# Designing a minibinder for bacterial D-fructose-6-phosphate amidotransferase

Target sequence: MSAYAILDLEIFDVEKLQEYKNIAPEIIKKFGGKIIVRGGEPNIVEGNWNPKRVVIIEFPSYEIANDWWNSEDYRKATELRNKGANTNAIIIDGI

Starting binder sequence: MRRRRRRRRRLRRRIRRTIRIMKFAAELLIKNAGPGGKPPLIELWTKLSRLEDRLEQAEEEEADEGVLRKIKRAVLAVVAAIMEIAREMLR

The two are predicted to dock like this:
Amino acid sequence: MSAYAILDLEIFDVEKLQEYKNIAPEIIKKFGGKIIVRGGEPNIVEGNWNPKRVVIIEFPSYEIANDWWNSEDYRKATELRNKGANTNAIIIDGI
Amino acid sequence: MRRRRRRRRRLRRRIRRTIRIMKFAAELLIKNAGPGGKPPLIELWTKLSRLEDRLEQAEEEEADEGVLRKIKRAVLAVVAAIMEIAREMLR
């Protein structure tokens, strides 16, 4: 049963985000993750939320997605990401 | 068929080079912009980053020349916007 990591990024430092982009895809792939939405600005059709750049990553399972999120390699990558973007993230089980 | 693959490879390579050069140019412009000037440049950098991703996906899918030319047109539009901002900053 697939699970999904959904990230919303508000970029404020493009060089730091590029450093993150240089290393994050390999880490994601190591855990069997696949980027299925590599976000542009979403079309907000209802409500008071204001996501900026949405990324959705599909993982083989909820447990694997959480293992990836908490992995040493990804936590290091997260330091770069957070220096370049304000981030909101969730991991949710699929059907 | 060999000639089509060579043409697509050359087009992809040219588009990719343009994207990378212009991302670097946008990064330099962002560094030199005042706080109010940074958001529009970050948006253009982000558009280039998305087009880079689309180009990688198009390569993986062996997309035809029509898809590649649509990506190229989108890249050139972003380049024009960056150049306009650069001109205004040099005034």
């Amino acid at each position: 049963m697939s699970a999904y990591a959904i990230l919303d990024l508000e970029i404020f430092d493009v060089e730091k985000l590029q450093e993150y982009k240089n290393i994050a895809p390999e880490i994601i792939k190591k855990f069997g993750g696949k980027i299925i939405v590599r976000g542009g600005e979403p079309n907000i059709v209802e409500g008071n939320w204001n996501p900026k750049r949405v990324v959705i990553i599909e993982f083989p399972s909820y447990e694997i997605a959480n293992d990836w999120w908490n992995s040493e390699d990804y936590r290091k990558a997260t330091e770069l990401r957070n220096k370049g973007a304000n981030t909101n993230a969730i991991i949710i089980d699929g059907i | 068929m060999r000639r089509r693959r060579r043409r697509r490879r050359r087009l992809r390579r040219r588009i990719r080079r343009t994207i990378r050069i212009m991302k670097f140019a946008a990064e330099l412009l962002i560094k030199n912009a005042g706080p109010g000037g940074k958001p529009p440049l970050i948006e253009l950098w982000t558009k280039l980053s998305r087009l880079e991703d689309r180009l990688e996906q198009a390569e993986e899918e062996e997309a035809d020349e029509g898809v590649l030319r649509k990506i190229k047109r989108a890249v050139l539009a972003v380049v024009a916007a960056i150049m306009e901002i650069a001109r205004e900053m040099l005034r």

All structures and binding outcomes here are computational predictions, and none has been measured.

## The binder's helix 2

How does the binder's I42→R variant fare against the target, compared with the starting design?

Result: It is predicted to fare worse. Binder I42 rests against target I11, F12 and V14, whereas the arginine variant finds no reliable placement. A charged side chain probably suits this hydrophobic patch poorly. The starting design remains the parent sequence, the best so far, on which the next step builds.

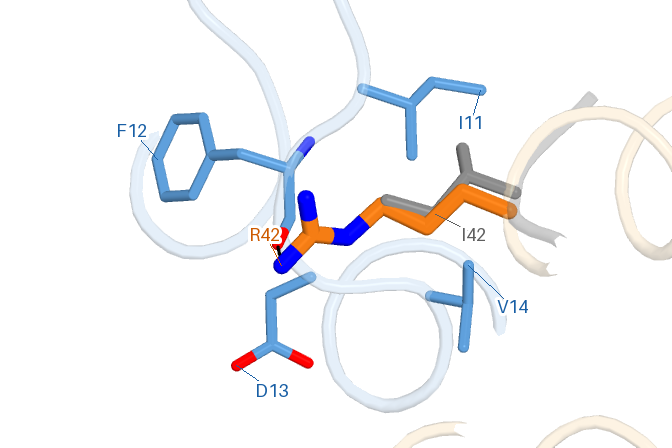
I42→R beside target I11, F12, D13 and V14, with the old side chain gray, the new one orange and target residues blue. Here and below, any dashes link polar atoms that lie close in one sampled model; the description keeps to bonds found in a majority of the models.

What consequence do S49→L and R50→K together have for binding?

Result: Predicted binding becomes stronger, and both replacements enter the parent sequence. Binder S49 hydrogen-bonds to target K21, while L49 lies against target K21 and R53, whose long carbon stems can accommodate leucine. Binder R50 touches target G40, while K50 meets target G39 and R53, forms a salt bridge with E41 and hydrogen-bonds to the K52 backbone.

Binder E56 also gains a salt bridge with target R38, and binder E43 no longer sits near the like-charged target E41. Neither replacement can be credited alone.

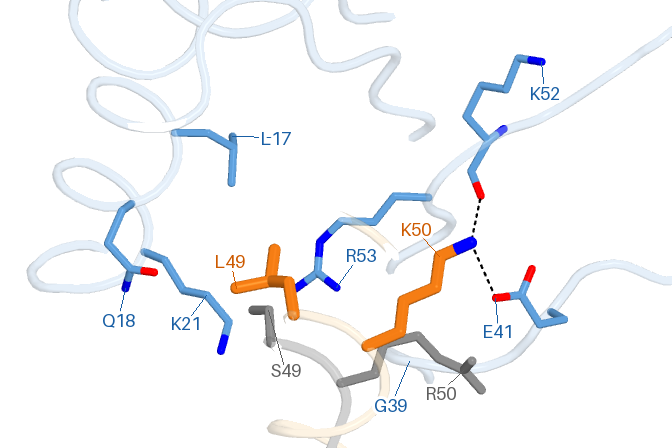
S49→L and R50→K among target residues including K21, G39, E41, K52 and R53.

If the I42→Q variant were made, would its grip on the target change?

Result: Yes, its grip is expected to loosen. Isoleucine's contacts with target I11, F12 and V14 give way to an uncertain placement of the binder. Glutamine is polar but neutral, so lost hydrophobic packing could explain both replacements here.

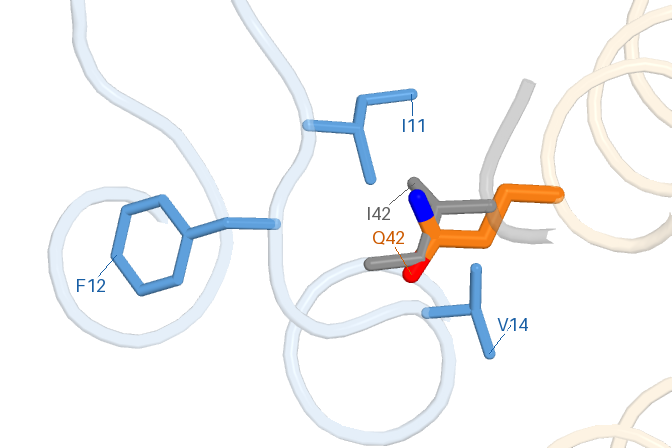
I42→Q beside target I11, F12 and V14.

## The binder's helix 1 and its neighbour

What does K23→A, in helix 1, do to affinity?

Result: It lowers predicted affinity sharply. Binder K23 hydrogen-bonds to target Q18, and the variant has no dependable bound arrangement. Alanine's methyl group cannot make that bond, which may be an important anchor.

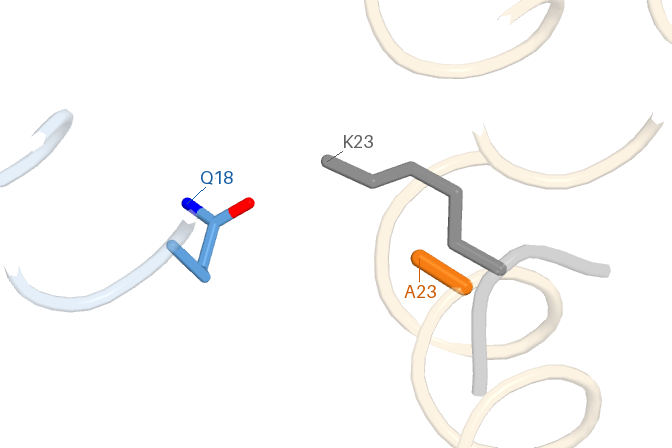
K23→A beside target Q18.

How does N32→Q, also in helix 1, fare against the parent sequence?

Result: It fares about equally in the prediction and is not kept. Neither amide side chain makes a lasting contact with the target.

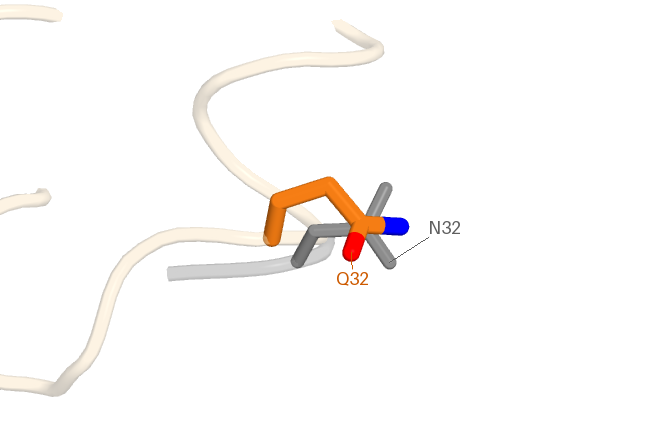
N32→Q, with no target residue near enough to draw.

What consequence do K23→L and T46→L have for binding?

Result: Modelled binding becomes much weaker. In the parent sequence, K23 bonds to target Q18 and T46, in helix 2, rests on target I11. The variant cannot be placed reliably. Losing the lysine's bond is a plausible cause, though T46→L may contribute.

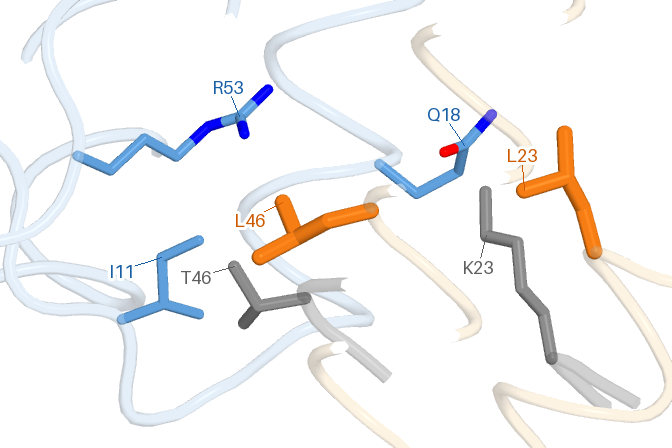
K23→L and T46→L with target I11, Q18 and R53.

## Binder position 50 and helix 3

Would K50→G, in helix 2, alter the binder's grip?

Result: Yes, its predicted grip tightens greatly, and G50 joins the parent sequence. The lysine's packing, its salt bridge with target E41 and its bond to the target K52 backbone give way to glancing contact with target G39 and R53. Meanwhile, binder K47 takes over the salt bridge with target E41.

Glycine usually destabilizes a helix, but removing the side chain may let this one settle against the target loop around G39. The contacts alone do not explain so large a gain.

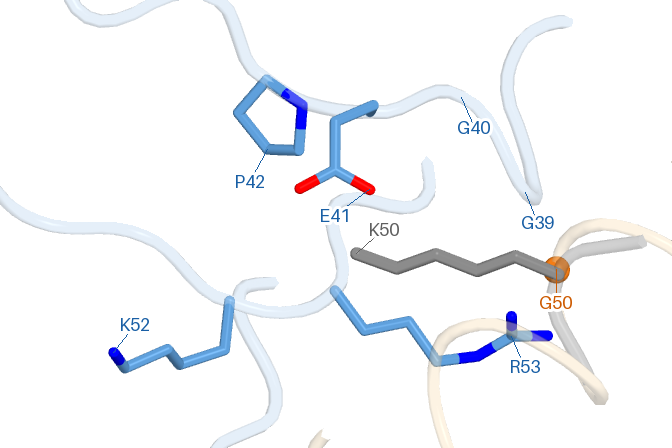
K50→G beside target G39, G40, E41, P42, K52 and R53.

What does A74→R, in helix 3, do to affinity?

Result: It leaves computed affinity essentially unchanged and is not adopted. Neither alanine nor the longer, charged arginine steadily engages the target.

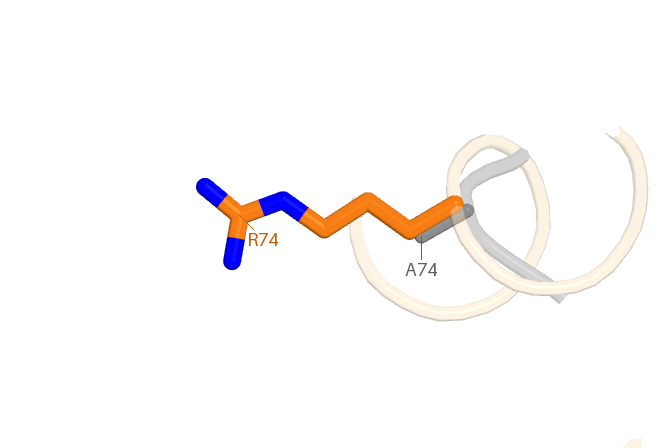
A74→R, with no target residue within drawing range.

How does the I82→V variant compare with the parent sequence?

Result: It is predicted to fare about equally, so I82 stays. This step trims a helix 3 side chain that has no persistent target contact before or after.

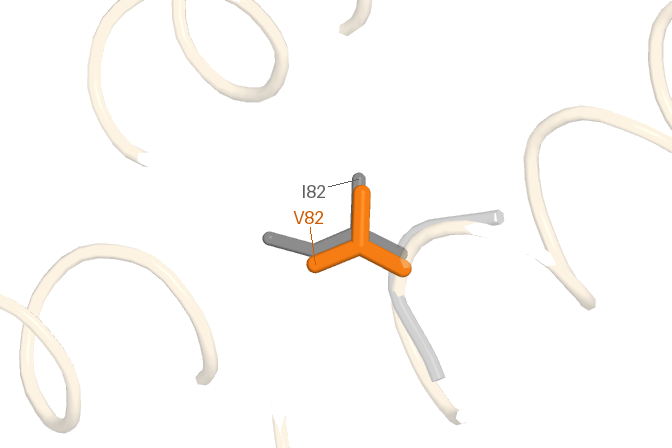
I82→V, with no target residue close enough to show.

## Along the binder's helix 1

What follows for binding when K23→M and E27→K are combined?

Result: Predicted binding becomes much weaker. Binder K23 bonds to target Q18, and binder E27 lies near the similarly negative target E15. Neither new residue holds a steady contact. Binder I30 and I42 also lose their packing against target V14, and binder W45 loses target L17. The missing lysine bond is again a suspect, but this step cannot separate the replacements.

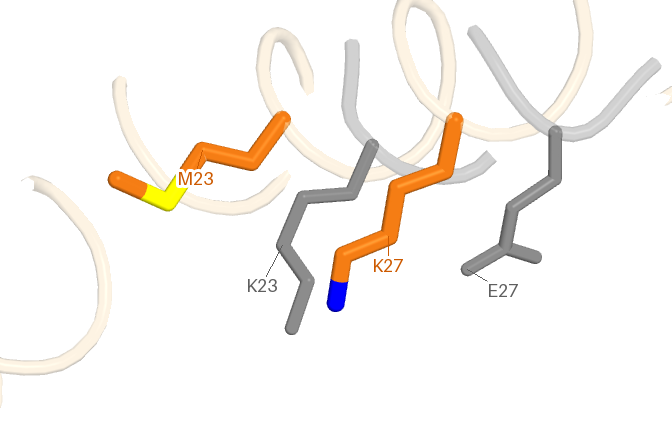
K23→M and E27→K, with the old binder laid onto the new pose and no target residue near enough to draw.

If the R8→E variant were made, would its grip change?

Result: No, its expected grip stays about the same, and R8 is retained. The charge reverses at a position where neither residue makes regular contact with the target.

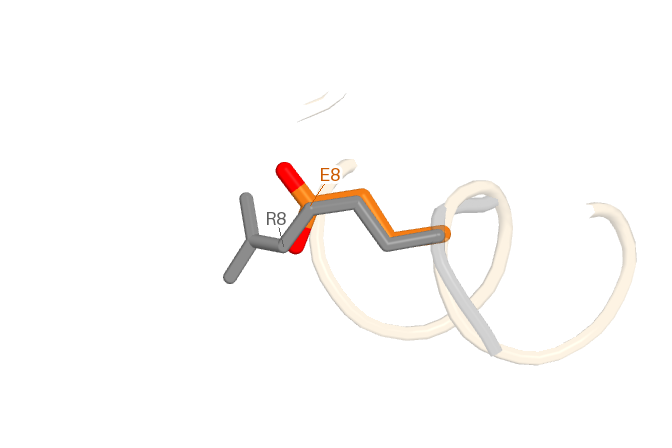
R8→E, with no target residue within drawing range.

What does N32→Q do to affinity now that the parent sequence carries G50?

Result: It again leaves predicted affinity about unchanged and is set aside. Both side chains still lack a stable partner on the target.

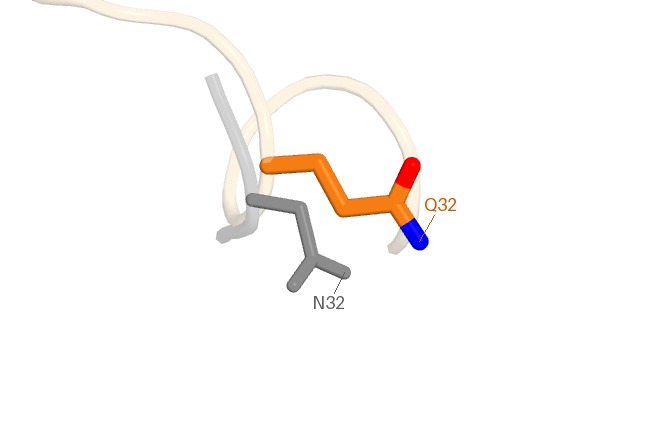
N32→Q, with no target residue close enough to show.

## Charged and aromatic positions across the binder

How does the variant with G50→A and D53→L, both in helix 2, fare against the target?

Result: It is predicted to fare far worse than the parent sequence. Binder G50 only grazes target G39 and R53, but binder D53 forms salt bridges with target K21, R38 and R53 and nestles against R38 and G39. No convincing complex emerges for the variant. Leucine cannot pair with those positive charges, and alanine might add crowding, although their effects are not separated here.

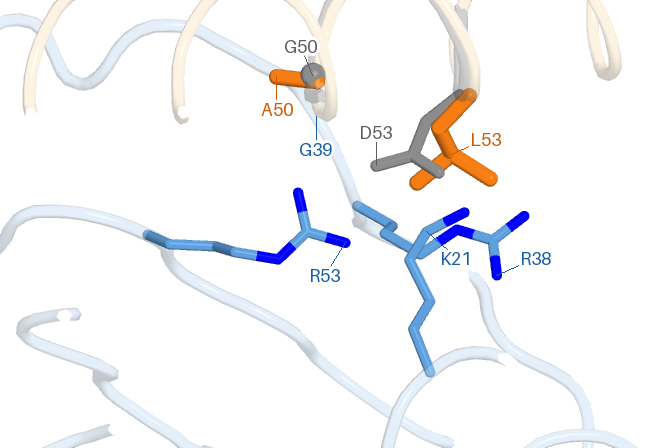
G50→A and D53→L laid onto the earlier design's pose, beside target K21, R38, G39 and R53.

What consequence does R4→M have for binding?

Result: Essentially none is predicted, and R4 stays. At this position near the start of helix 1, neither residue maintains contact with the target.

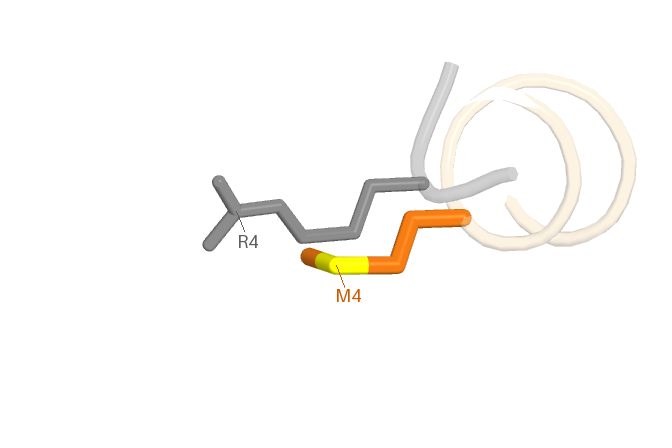
R4→M, with no target residue near enough to draw.

Would K23→E change the binder's grip?

Result: Yes, its modelled grip loosens. Lysine's hydrogen bond to target Q18 dwindles to a faint touch. Glutamate is polar, but its charged carboxylate cannot donate a hydrogen bond. Neither can the side chains of alanine, leucine or methionine, which suggests that a long donor matters here.

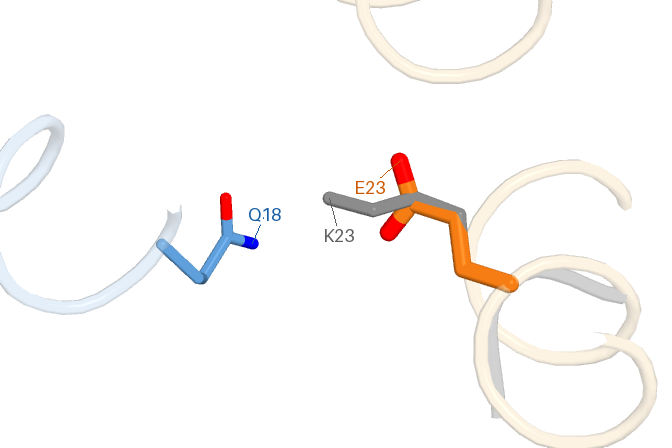
K23→E beside target Q18.

What does D53→L alone do to affinity?

Result: It lowers predicted affinity steeply. Without the aspartate's salt bridges to target K21, R38 and R53, the binder's placement becomes uncertain, probably because this positive cluster needs a countercharge. D53→L is thus enough for a large loss, while the effect of G50→A alone remains unknown.

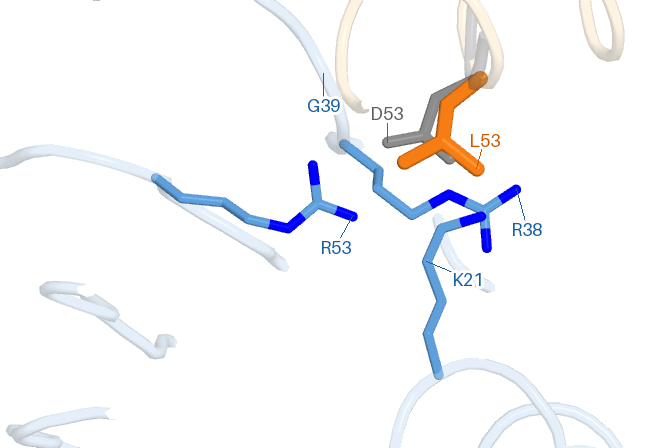
D53→L laid onto the earlier design's pose, with target K21, R38, G39 and R53.

How does W45→F, in helix 2, compare with the parent sequence?

Result: It fares worse in the prediction. Binder W45 spans target V14, L17 and Q18, whereas F45 reaches only V14. Phenylalanine is still aromatic, but seems too small to cover this stretch of target helix.

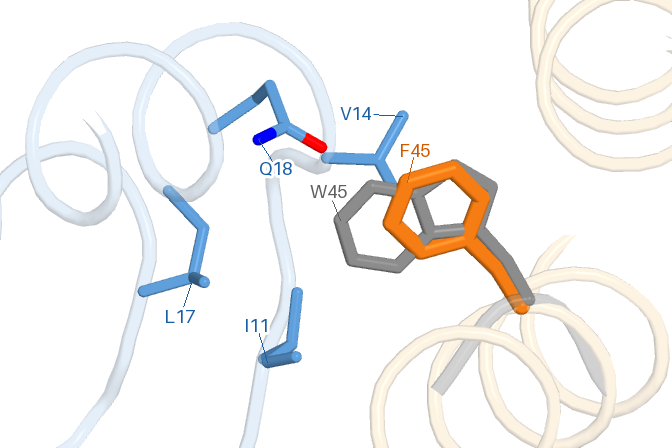
W45→F beside target I11, V14, L17 and Q18.

What consequence does E27→K have for binding on its own?

Result: Predicted binding becomes stronger, and K27 enters the parent sequence. In helix 1, E27 holds a negative charge near target E15, whereas K27 lies against target V14 and E15. Relief of repulsion and added packing probably both help, although no salt bridge appears. The earlier loss with K23→M and E27→K therefore points to the methionine replacement, alone or in combination.

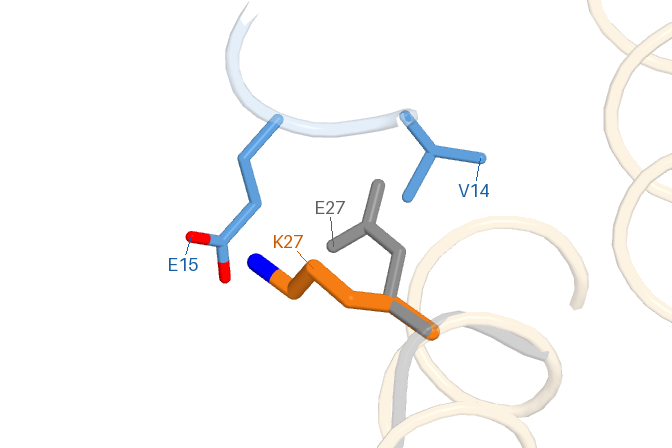
E27→K beside target V14 and E15.

If the A77→E variant were made, would its grip change?

Result: No, its predicted grip stays about the same, and the replacement is not kept. Neither side chain at this helix 3 position consistently reaches the target.

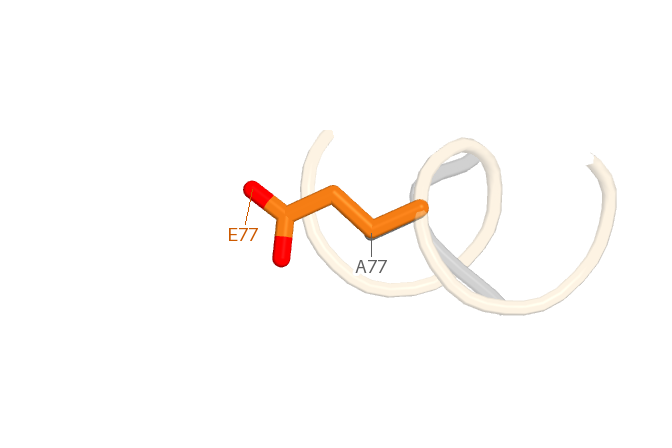
A77→E, with no target residue within drawing range.

## The whole interface

The best design carries E27→K, S49→L and R50→G, the last by way of lysine. It is predicted to bind far better than the starting design, with a confidently modelled interface.

Final binder sequence: MRRRRRRRRRLRRRIRRTIRIMKFAAKLLIKNAGPGGKPPLIELWTKLLGLEDRLEQAEEEEADEGVLRKIKRAVLAVVAAIMEIAREMLR

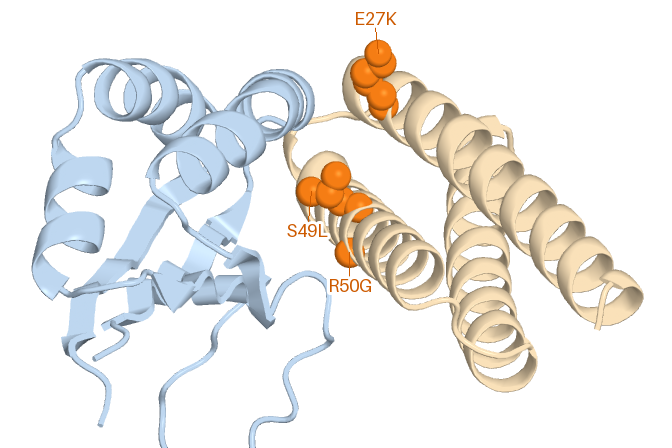
The final complex, with the target pale blue, the binder pale orange and side chains that differ from the start as orange spheres.

What does this target want from a binder?

The predictions favor hydrophobic cover around target V14: binder I30, I42 extending to target I11 and F12, and the large ring of W45 extending to target L17 and Q18. Beside this patch, they favor binder K23 as a hydrogen-bond partner for target Q18, and lysine at binder position 27 near target E15, which also pairs with binder K31.

At the target's positive cluster of K21, R38 and R53, they favor the negative binder D53, with E56 and L49 alongside, though leucine's own contribution is never isolated. Near the target's G39 loop, they prefer glycine to lysine at binder position 50, with binder K47 pairing with target E41.

The predictions argue against polar residues at binder position 42, a smaller ring at 45, a negative charge at 27, and giving up K23 or D53. The replacements tried at binder positions 4, 8, 32, 74, 77 and 82 make little computed difference.